# Shaping a minibinder against YcfA

Target, YcfA: MKLPRDLSGQDLVKALKIIGYEVSHQTGSHIRLTTQEKGEHHITIPAHNPLKVGTLNAILKNVANHLKLDREELINLLFD

Starting minibinder: EKYYNRIVKLLKKPNESFLERVEVSSLKEAKELAKRLRKEAEKIYGKPDKSESKDRKRYGDKLVYIRALRSKSSKKRKPVVLAHLKLLKNQ

Backbone model:
Amino acid sequence: MKLPRDLSGQDLVKALKIIGYEVSHQTGSHIRLTTQEKGEHHITIPAHNPLKVGTLNAILKNVANHLKLDREELINLLFD
Amino acid sequence: EKYYNRIVKLLKKPNESFLERVEVSSLKEAKELAKRLRKEAEKIYGKPDKSESKDRKRYGDKLVYIRALRSKSSKKRKPVVLAHLKLLKNQ
Repeated sequence: MKLPRDLSGQDLVKALKIIGYEVSHQTGSHIRLTTQEKGEHHITIPAHNPLKVGTLNAILKNVANHLKLDREELINLLFD
Repeated sequence: EKYYNRIVKLLKKPNESFLERVEVSSLKEAKELAKRLRKEAEKIYGKPDKSESKDRKRYGDKLVYIRALRSKSSKKRKPVVLAHLKLLKNQ
């Protein structure tokens, strides 16, 4: 597993943009991303630094489920 | 085989992104499929403009990721090839 430690919300946004997510709405504390890849899907990312591990894992699980990838496969796609 | 041909067809489509996940029976087969696909991408697009990593190359407005891997979180998972194309500067 290559899950980065101390990942910020902005770091995660940058990684998700690589795989086809785009920012669709942003407040001072949260960033909403939307993708059309494999169908429309929305996620919300706290703009905290760093992200809590539980929050990061939940977001990754949601994205992996949507893209039909295992968590480790998603991590490689995002951060490799 | 049929997975190779499907992904090659997708690589040749203009202006389309894709994400394909292909299960194969061994890591050796996954690595060979990934190697064939990377060579075919270079044949189709020419030399990459930039290599972001070993598995991620840029070809003009296309960012292409091709990797053979086996999930470590499940010992019984079959090896896979991931093939992802993102269109850069797509507005």

All structures and effects described here are predictions from a model, not measurements, and real binding may differ.

## The binder's fourth strand and the surrounding fold

Carrying L69M, the first candidate is predicted to attach about as firmly as the starting design, which remains the baseline. On the binder's fourth strand, leucine and methionine both rest against E73 and N76 of a target helix, so one nonpolar side chain apparently stands in for the other.

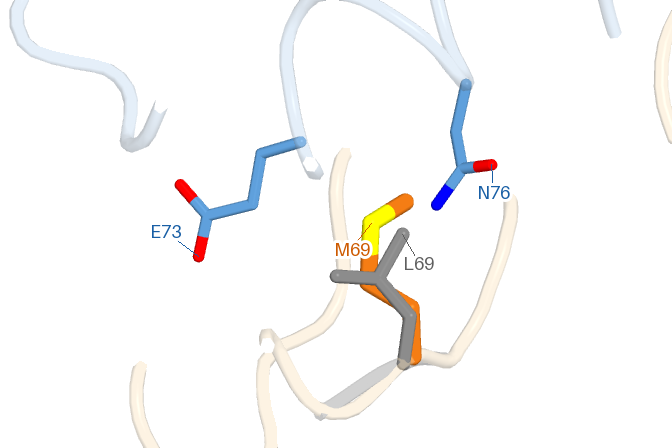
L69M beside target E73 and N76, with the old side chain gray, the new one orange and target residues blue. Dashes in these pictures mark polar contacts in a single prediction; the discussion ignores those that don't recur across predictions.

R6K seems to leave predicted affinity intact. The substitution keeps a positive charge in the binder's first helix, where neither residue makes lasting contact with the target. The baseline stays.

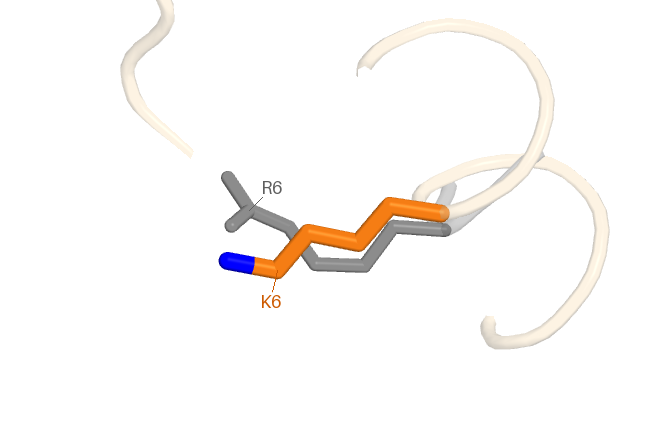
R6K, with no target residue near enough to draw.

In this model, D55H, L69M and K78R together appear to leave the binder better at binding YcfA. The binder's loop residue D55 puts a negative charge near target D80, whereas histidine settles against that aspartate. M69 touches target E73 but no longer N76, and R78, on the fifth strand, has no steady partner. Relief of charge repulsion is a plausible explanation, although D55H is not tested alone. All three substitutions enter the baseline.

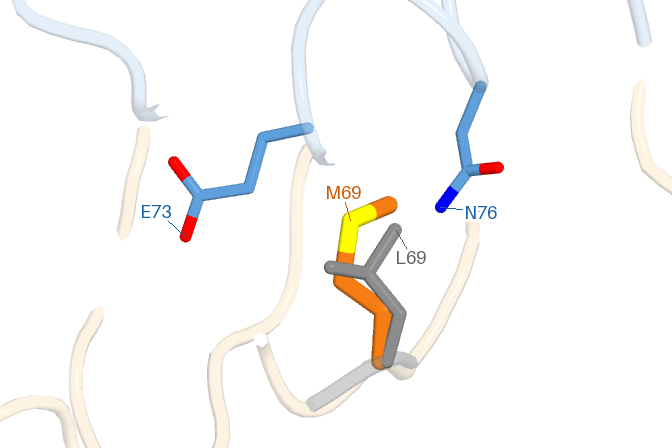
L69M, one of this candidate's substitutions, with target E73 and N76.

Predicted binding by the candidate with S51I and R70I surpasses that of the baseline. Binder position 51, on the second strand, has no stable target contact before or after, and position 70, on the fourth, only grazes target E72. Nearby, binder S71 gains a hydrogen bond to target E73. Isoleucine favors strands and may steady the sheet, but direct contacts at the substituted sites do not explain the gain. Both substitutions are carried forward.

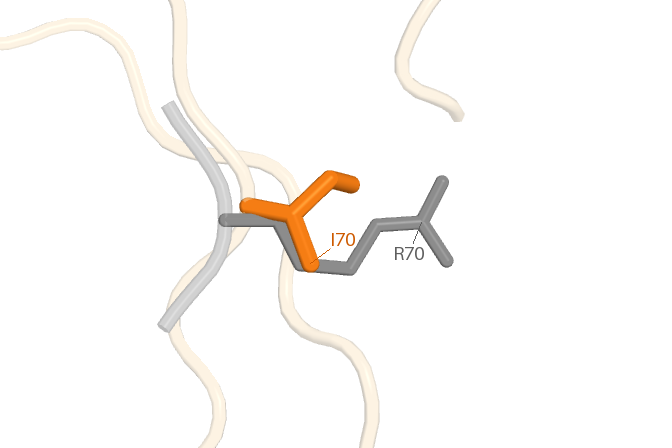
R70I, with no target residue within drawing distance.

## Polar contacts with the target's backbone and aspartates

For E32K, R78K and K86F together, the computed result is weaker binding. On the binder's fifth strand, K86 donates a hydrogen bond to the backbone of target K17. Phenylalanine lies against target I18 and G20 but has no donor. R78K removes a salt bridge to target D70 that the current baseline makes, while position 32, in the binder's second helix, has no regular target contact. Either polar loss could matter, and the candidate is set aside.

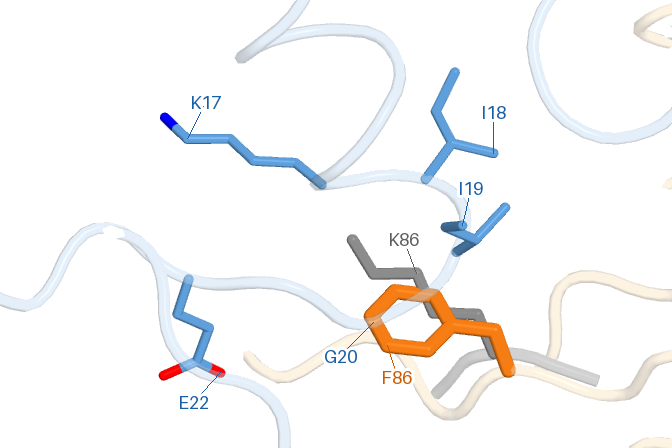
K86F with target K17, I18, I19, G20 and E22.

If we introduce R56K and R67H, we can expect looser binding. Binder R56, on the third strand, leans on target I18 and hydrogen-bonds to the backbone of target L77; the shorter lysine scarcely reaches either. On the fourth strand, H67 still meets target N76 but lacks arginine's salt bridge to target D80. Lost reach may explain both changes, and neither substitution is kept.

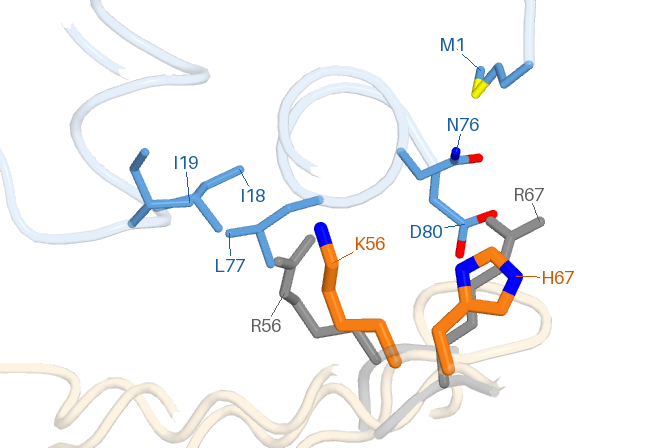
R56K and R67H with target M1, I18, I19, N76, L77 and D80.

With H55R and S73K, both in loops, the binder is predicted to hold on about as firmly as the baseline. H55 now hydrogen-bonds to target D80 through both backbone and side chain, and arginine replaces those bonds with a salt bridge. K73 makes fuller contact with target D70 than serine does. One polar attachment seems to be traded for another, and the baseline is unchanged.

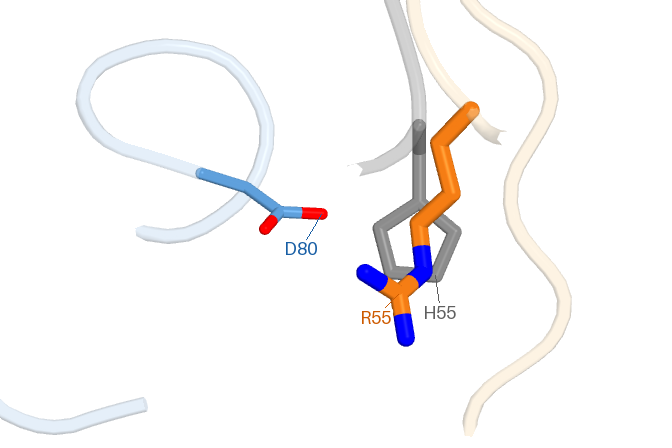
H55R beside target D80.

## The sheet facing the target's helices

L82Y seems to diminish predicted affinity sharply. Binder L82, on the fifth strand, nestles against target L69 and L77. With tyrosine, the model cannot place the binder reliably, so there are no new contacts to interpret. A large ring with a polar hydroxyl may not fit this nonpolar patch. The substitution is dropped.

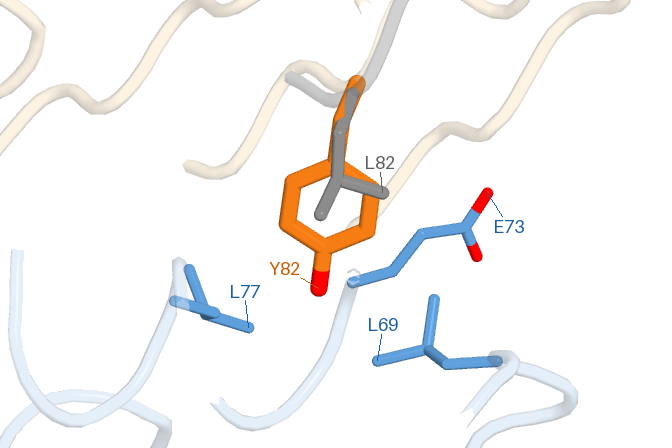
L82Y with target L69, E73 and L77.

As modelled, S53K, S71Y and K72D appear to make the binder much worse at binding. On the second strand, K53 loses serine's hydrogen bond to target D80, and binder H55 loses one to the same residue. On the fourth, Y71 exchanges hydrogen bonds with target D70 and E73 for one with target N76. D72 loses lysine's light contact with target E72 and brings negative charge toward an acidic surface. The small serines may suit these close polar contacts, but the effects cannot be separated. None is retained.

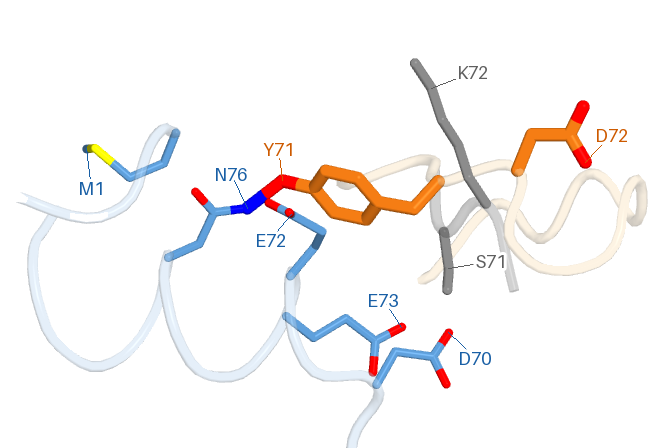
S71Y and K72D with target M1, D70, E72, E73 and N76.

Modelled binding by the K86R candidate resembles that of the baseline. Arginine preserves the hydrogen bond to the backbone of target K17 while shifting from target I18 to I19 and G20. Either long, positively charged donor appears acceptable here, and lysine stays.

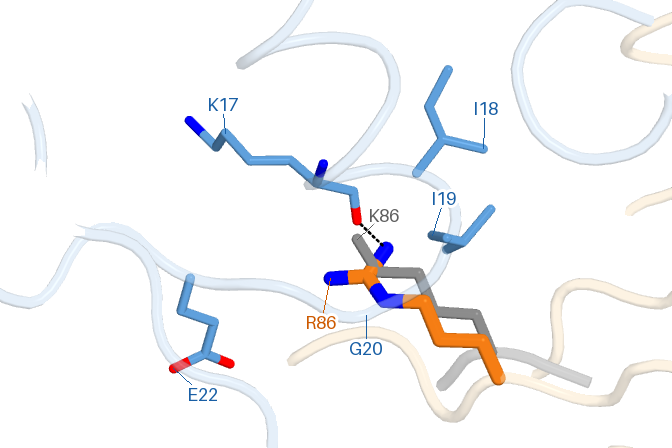
K86R with target K17, I18, I19, G20 and E22.

The computation for R56N with I70K gives far weaker binding. No dependable arrangement of the complex emerges. Asparagine is probably too short to span target I18 and L77 as R56 does, while lysine replaces an isoleucine that only brushes target E72. Either substitution could contribute, and both are discarded.

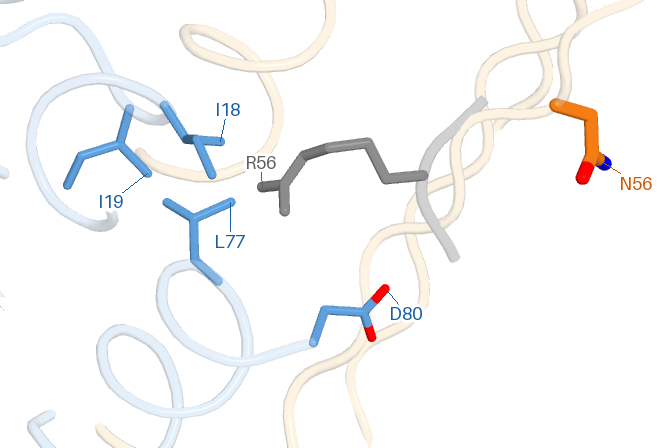
R56N, overlaid on the baseline's pose, with target I18, I19, L77 and D80.

If we introduce R56I alone, we see much looser predicted binding. Isoleucine loses both the contact with target I18 and the hydrogen bond to the backbone of target L77, and merely skims target D80. This isolates binder position 56. Together with the lysine and asparagine candidates, it suggests that the site needs arginine's combination of length and hydrogen-bonding tip. R56 stays.

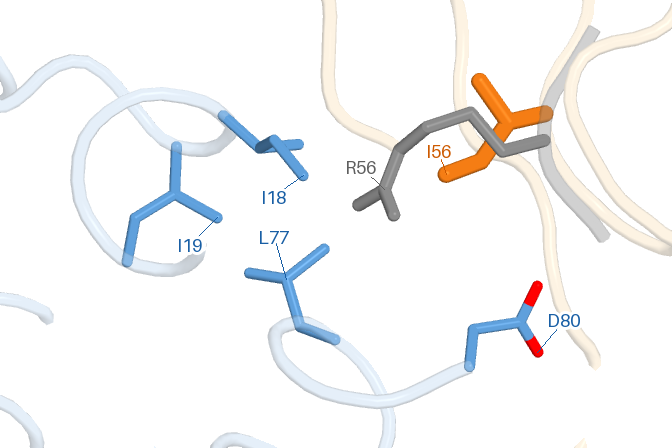
R56I with target I18, I19, L77 and D80.

## The binder's first and fifth strands

Carrying L19Y, the binder is expected to attach far less firmly. L19, on its first strand, touches target E37, K38, L67 and L69, while its backbone hydrogen-bonds to E37 and K38. Tyrosine still touches target K38 and L69, but the backbone bonds vanish, and binder L82 and H84 lose contact with target L77. The bulkier ring probably displaces the strand, which would explain how a side-chain change breaks backbone bonds. Leucine is retained.

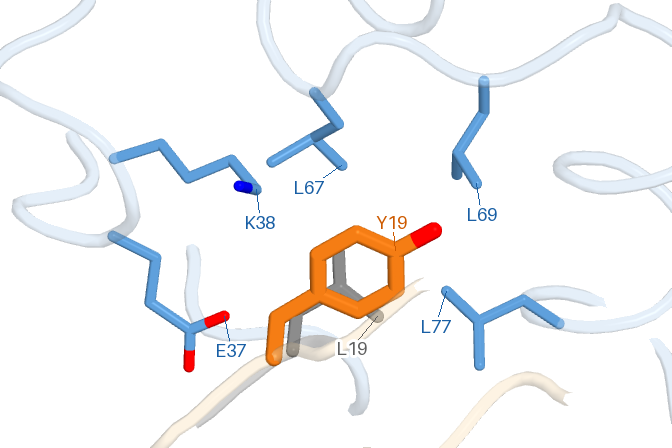
L19Y with target E37, K38, L67, L69 and L77.

The combination of R67K, R78E and V80I seems to lower computed affinity. K67 keeps the salt bridge to target D80, and I80, on the fifth strand, makes closer contact with target E73 than valine does. However, the charge reversal at binder position 78 removes a salt bridge to target D70, and binder R21 loses its own bridge to that residue. Poorer pairing with this acidic patch may outweigh the added packing. The baseline stands.

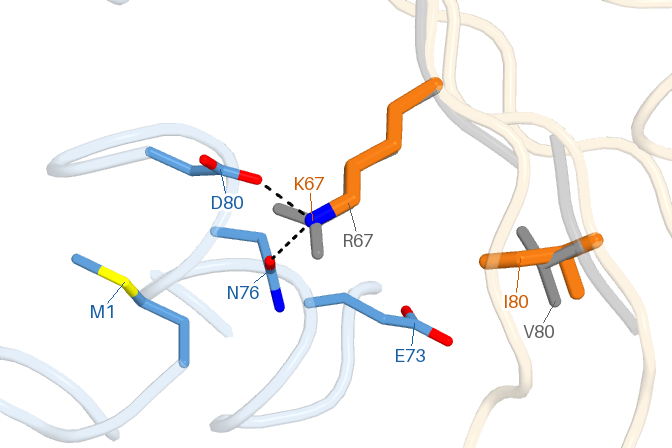
R67K and V80I with target M1, E73, N76 and D80.

In this model, F18Y, H84I and K86F appear to leave the binder far worse at binding. Position 18, on its first strand, hardly meets target E37 with either ring. On the fifth strand, I84 retains contact with target L77 but gives up histidine's packing against target I19 and its hydrogen bond to that residue's backbone. F86 again cannot bond to the backbone of target K17. Nonpolar contact seems a poor replacement for these bonds, though no single substitution can be blamed. None is adopted.

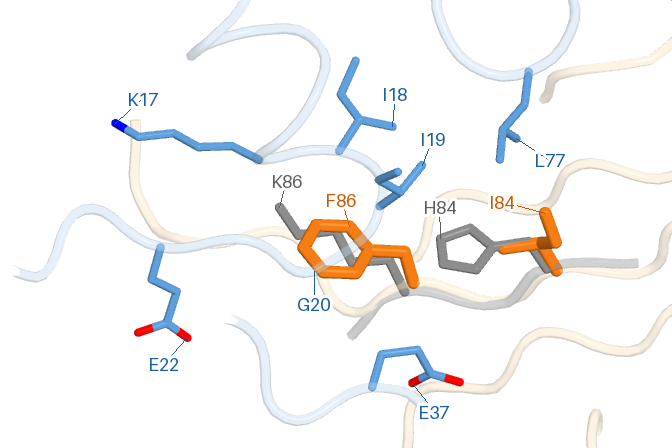
K86F and H84I with target K17, I18, I19, G20, E22, E37 and L77.

Predicted binding by the L82I candidate exceeds that of the baseline. Isoleucine lies against target E73, whereas leucine touches target L69 and L77. Elsewhere, binder M69 gains contact with target E72, and binder K86 forms a salt bridge with target E22. Unlike tyrosine, isoleucine changes shape without adding bulk, which may let the sheet settle more favorably. L82I joins the baseline.

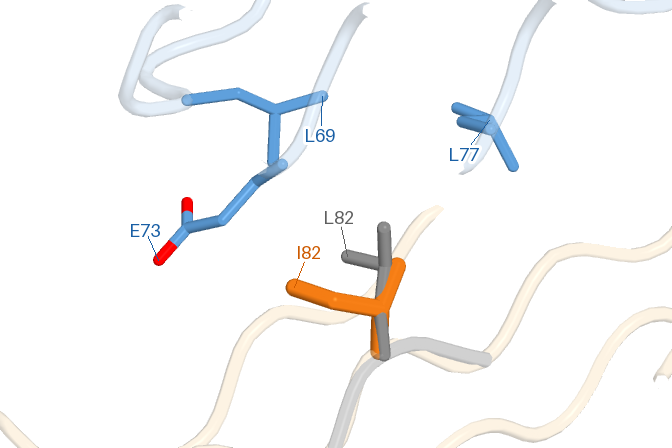
L82I with target L69, E73 and L77.

## Around target L77 and D80

Y65I is computed to give much weaker binding. Binder Y65, on the fourth strand, lies across target L77 and D80, and with isoleucine the model finds no trustworthy placement. The smaller branched side chain presumably cannot cover the surface that the ring does. Tyrosine stays.

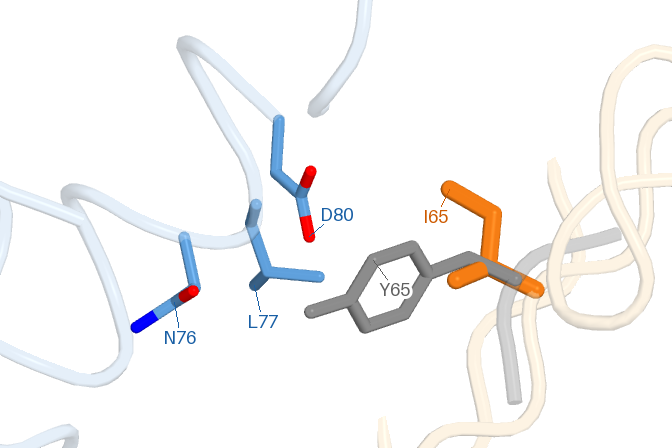
Y65I with target N76, L77 and D80.

If we introduce S53F, I70R and K86M, the prediction is far looser binding. The bound arrangement is uncertain, so we can reason only from the old contacts. Phenylalanine cannot reproduce the hydrogen bond from S53 to target D80, and methionine can supply neither the bond from K86 to the backbone of target K17 nor its salt bridge to target E22. I70R also undoes part of an earlier favorable pair. The candidate is not kept.

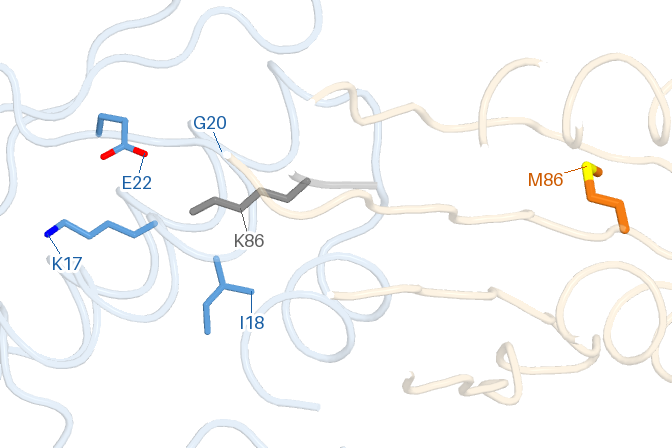
K86M, overlaid on the baseline's pose, with target K17, I18, G20 and E22.

Carrying H55M, the binder is predicted to attach much less firmly. Methionine makes only glancing contact with target D80, losing histidine's hydrogen bonds, and binder S53 and the backbone of K54 lose their bonds to D80 too. Since arginine is tolerated here alongside S73K, the loop seems to need a polar partner for that aspartate. H55 remains.

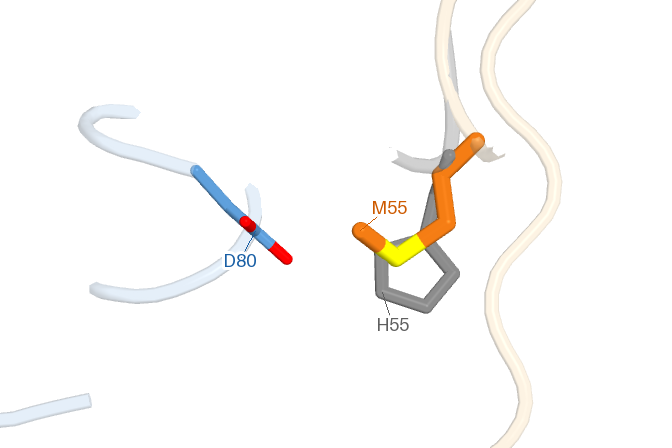
H55M beside target D80.

## The whole interface

The best design overall is the L82I candidate, which carries S51I, D55H, L69M, R70I, K78R and L82I. It is predicted to bind far better than the starting design, and its interface is modelled with confidence.

Final minibinder: EKYYNRIVKLLKKPNESFLERVEVSSLKEAKELAKRLRKEAEKIYGKPDKIESKHRKRYGDKLVYIRAMISKSSKKRRPVVIAHLKLLKNQ

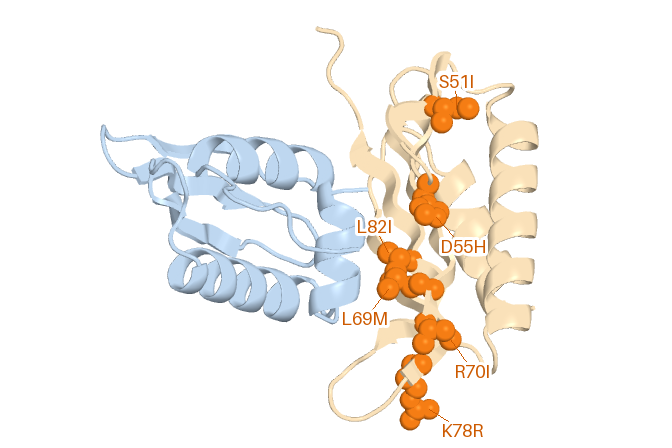
The final complex, with the target pale blue, the binder pale orange and side chains that differ from the start as orange spheres.

The predictions favor a binder that offers hydrogen-bond donors and positive charges to YcfA's acidic residues. Target D80 is met by the binder's small S53, by histidine or possibly arginine at 55, and by R67. Binder R21 and S71 serve target D70 and E73. Side chains that reach the target's backbone also appear important: arginine at binder position 56, and lysine or arginine at 86.

For packing, the model prefers particular shapes on the binder: leucine at 19, tyrosine at 65 and isoleucine at 82. Histidine at 84 also looks worth keeping, though it is changed only alongside other residues. The predictions argue against bulky rings at 19 or 82, shorter side chains at 56 and nonpolar replacement of H55. On the less direct evidence of combined substitutions, they also disfavor nonpolar residues at 53, 84 or 86 and negative charges facing the target's acidic patches.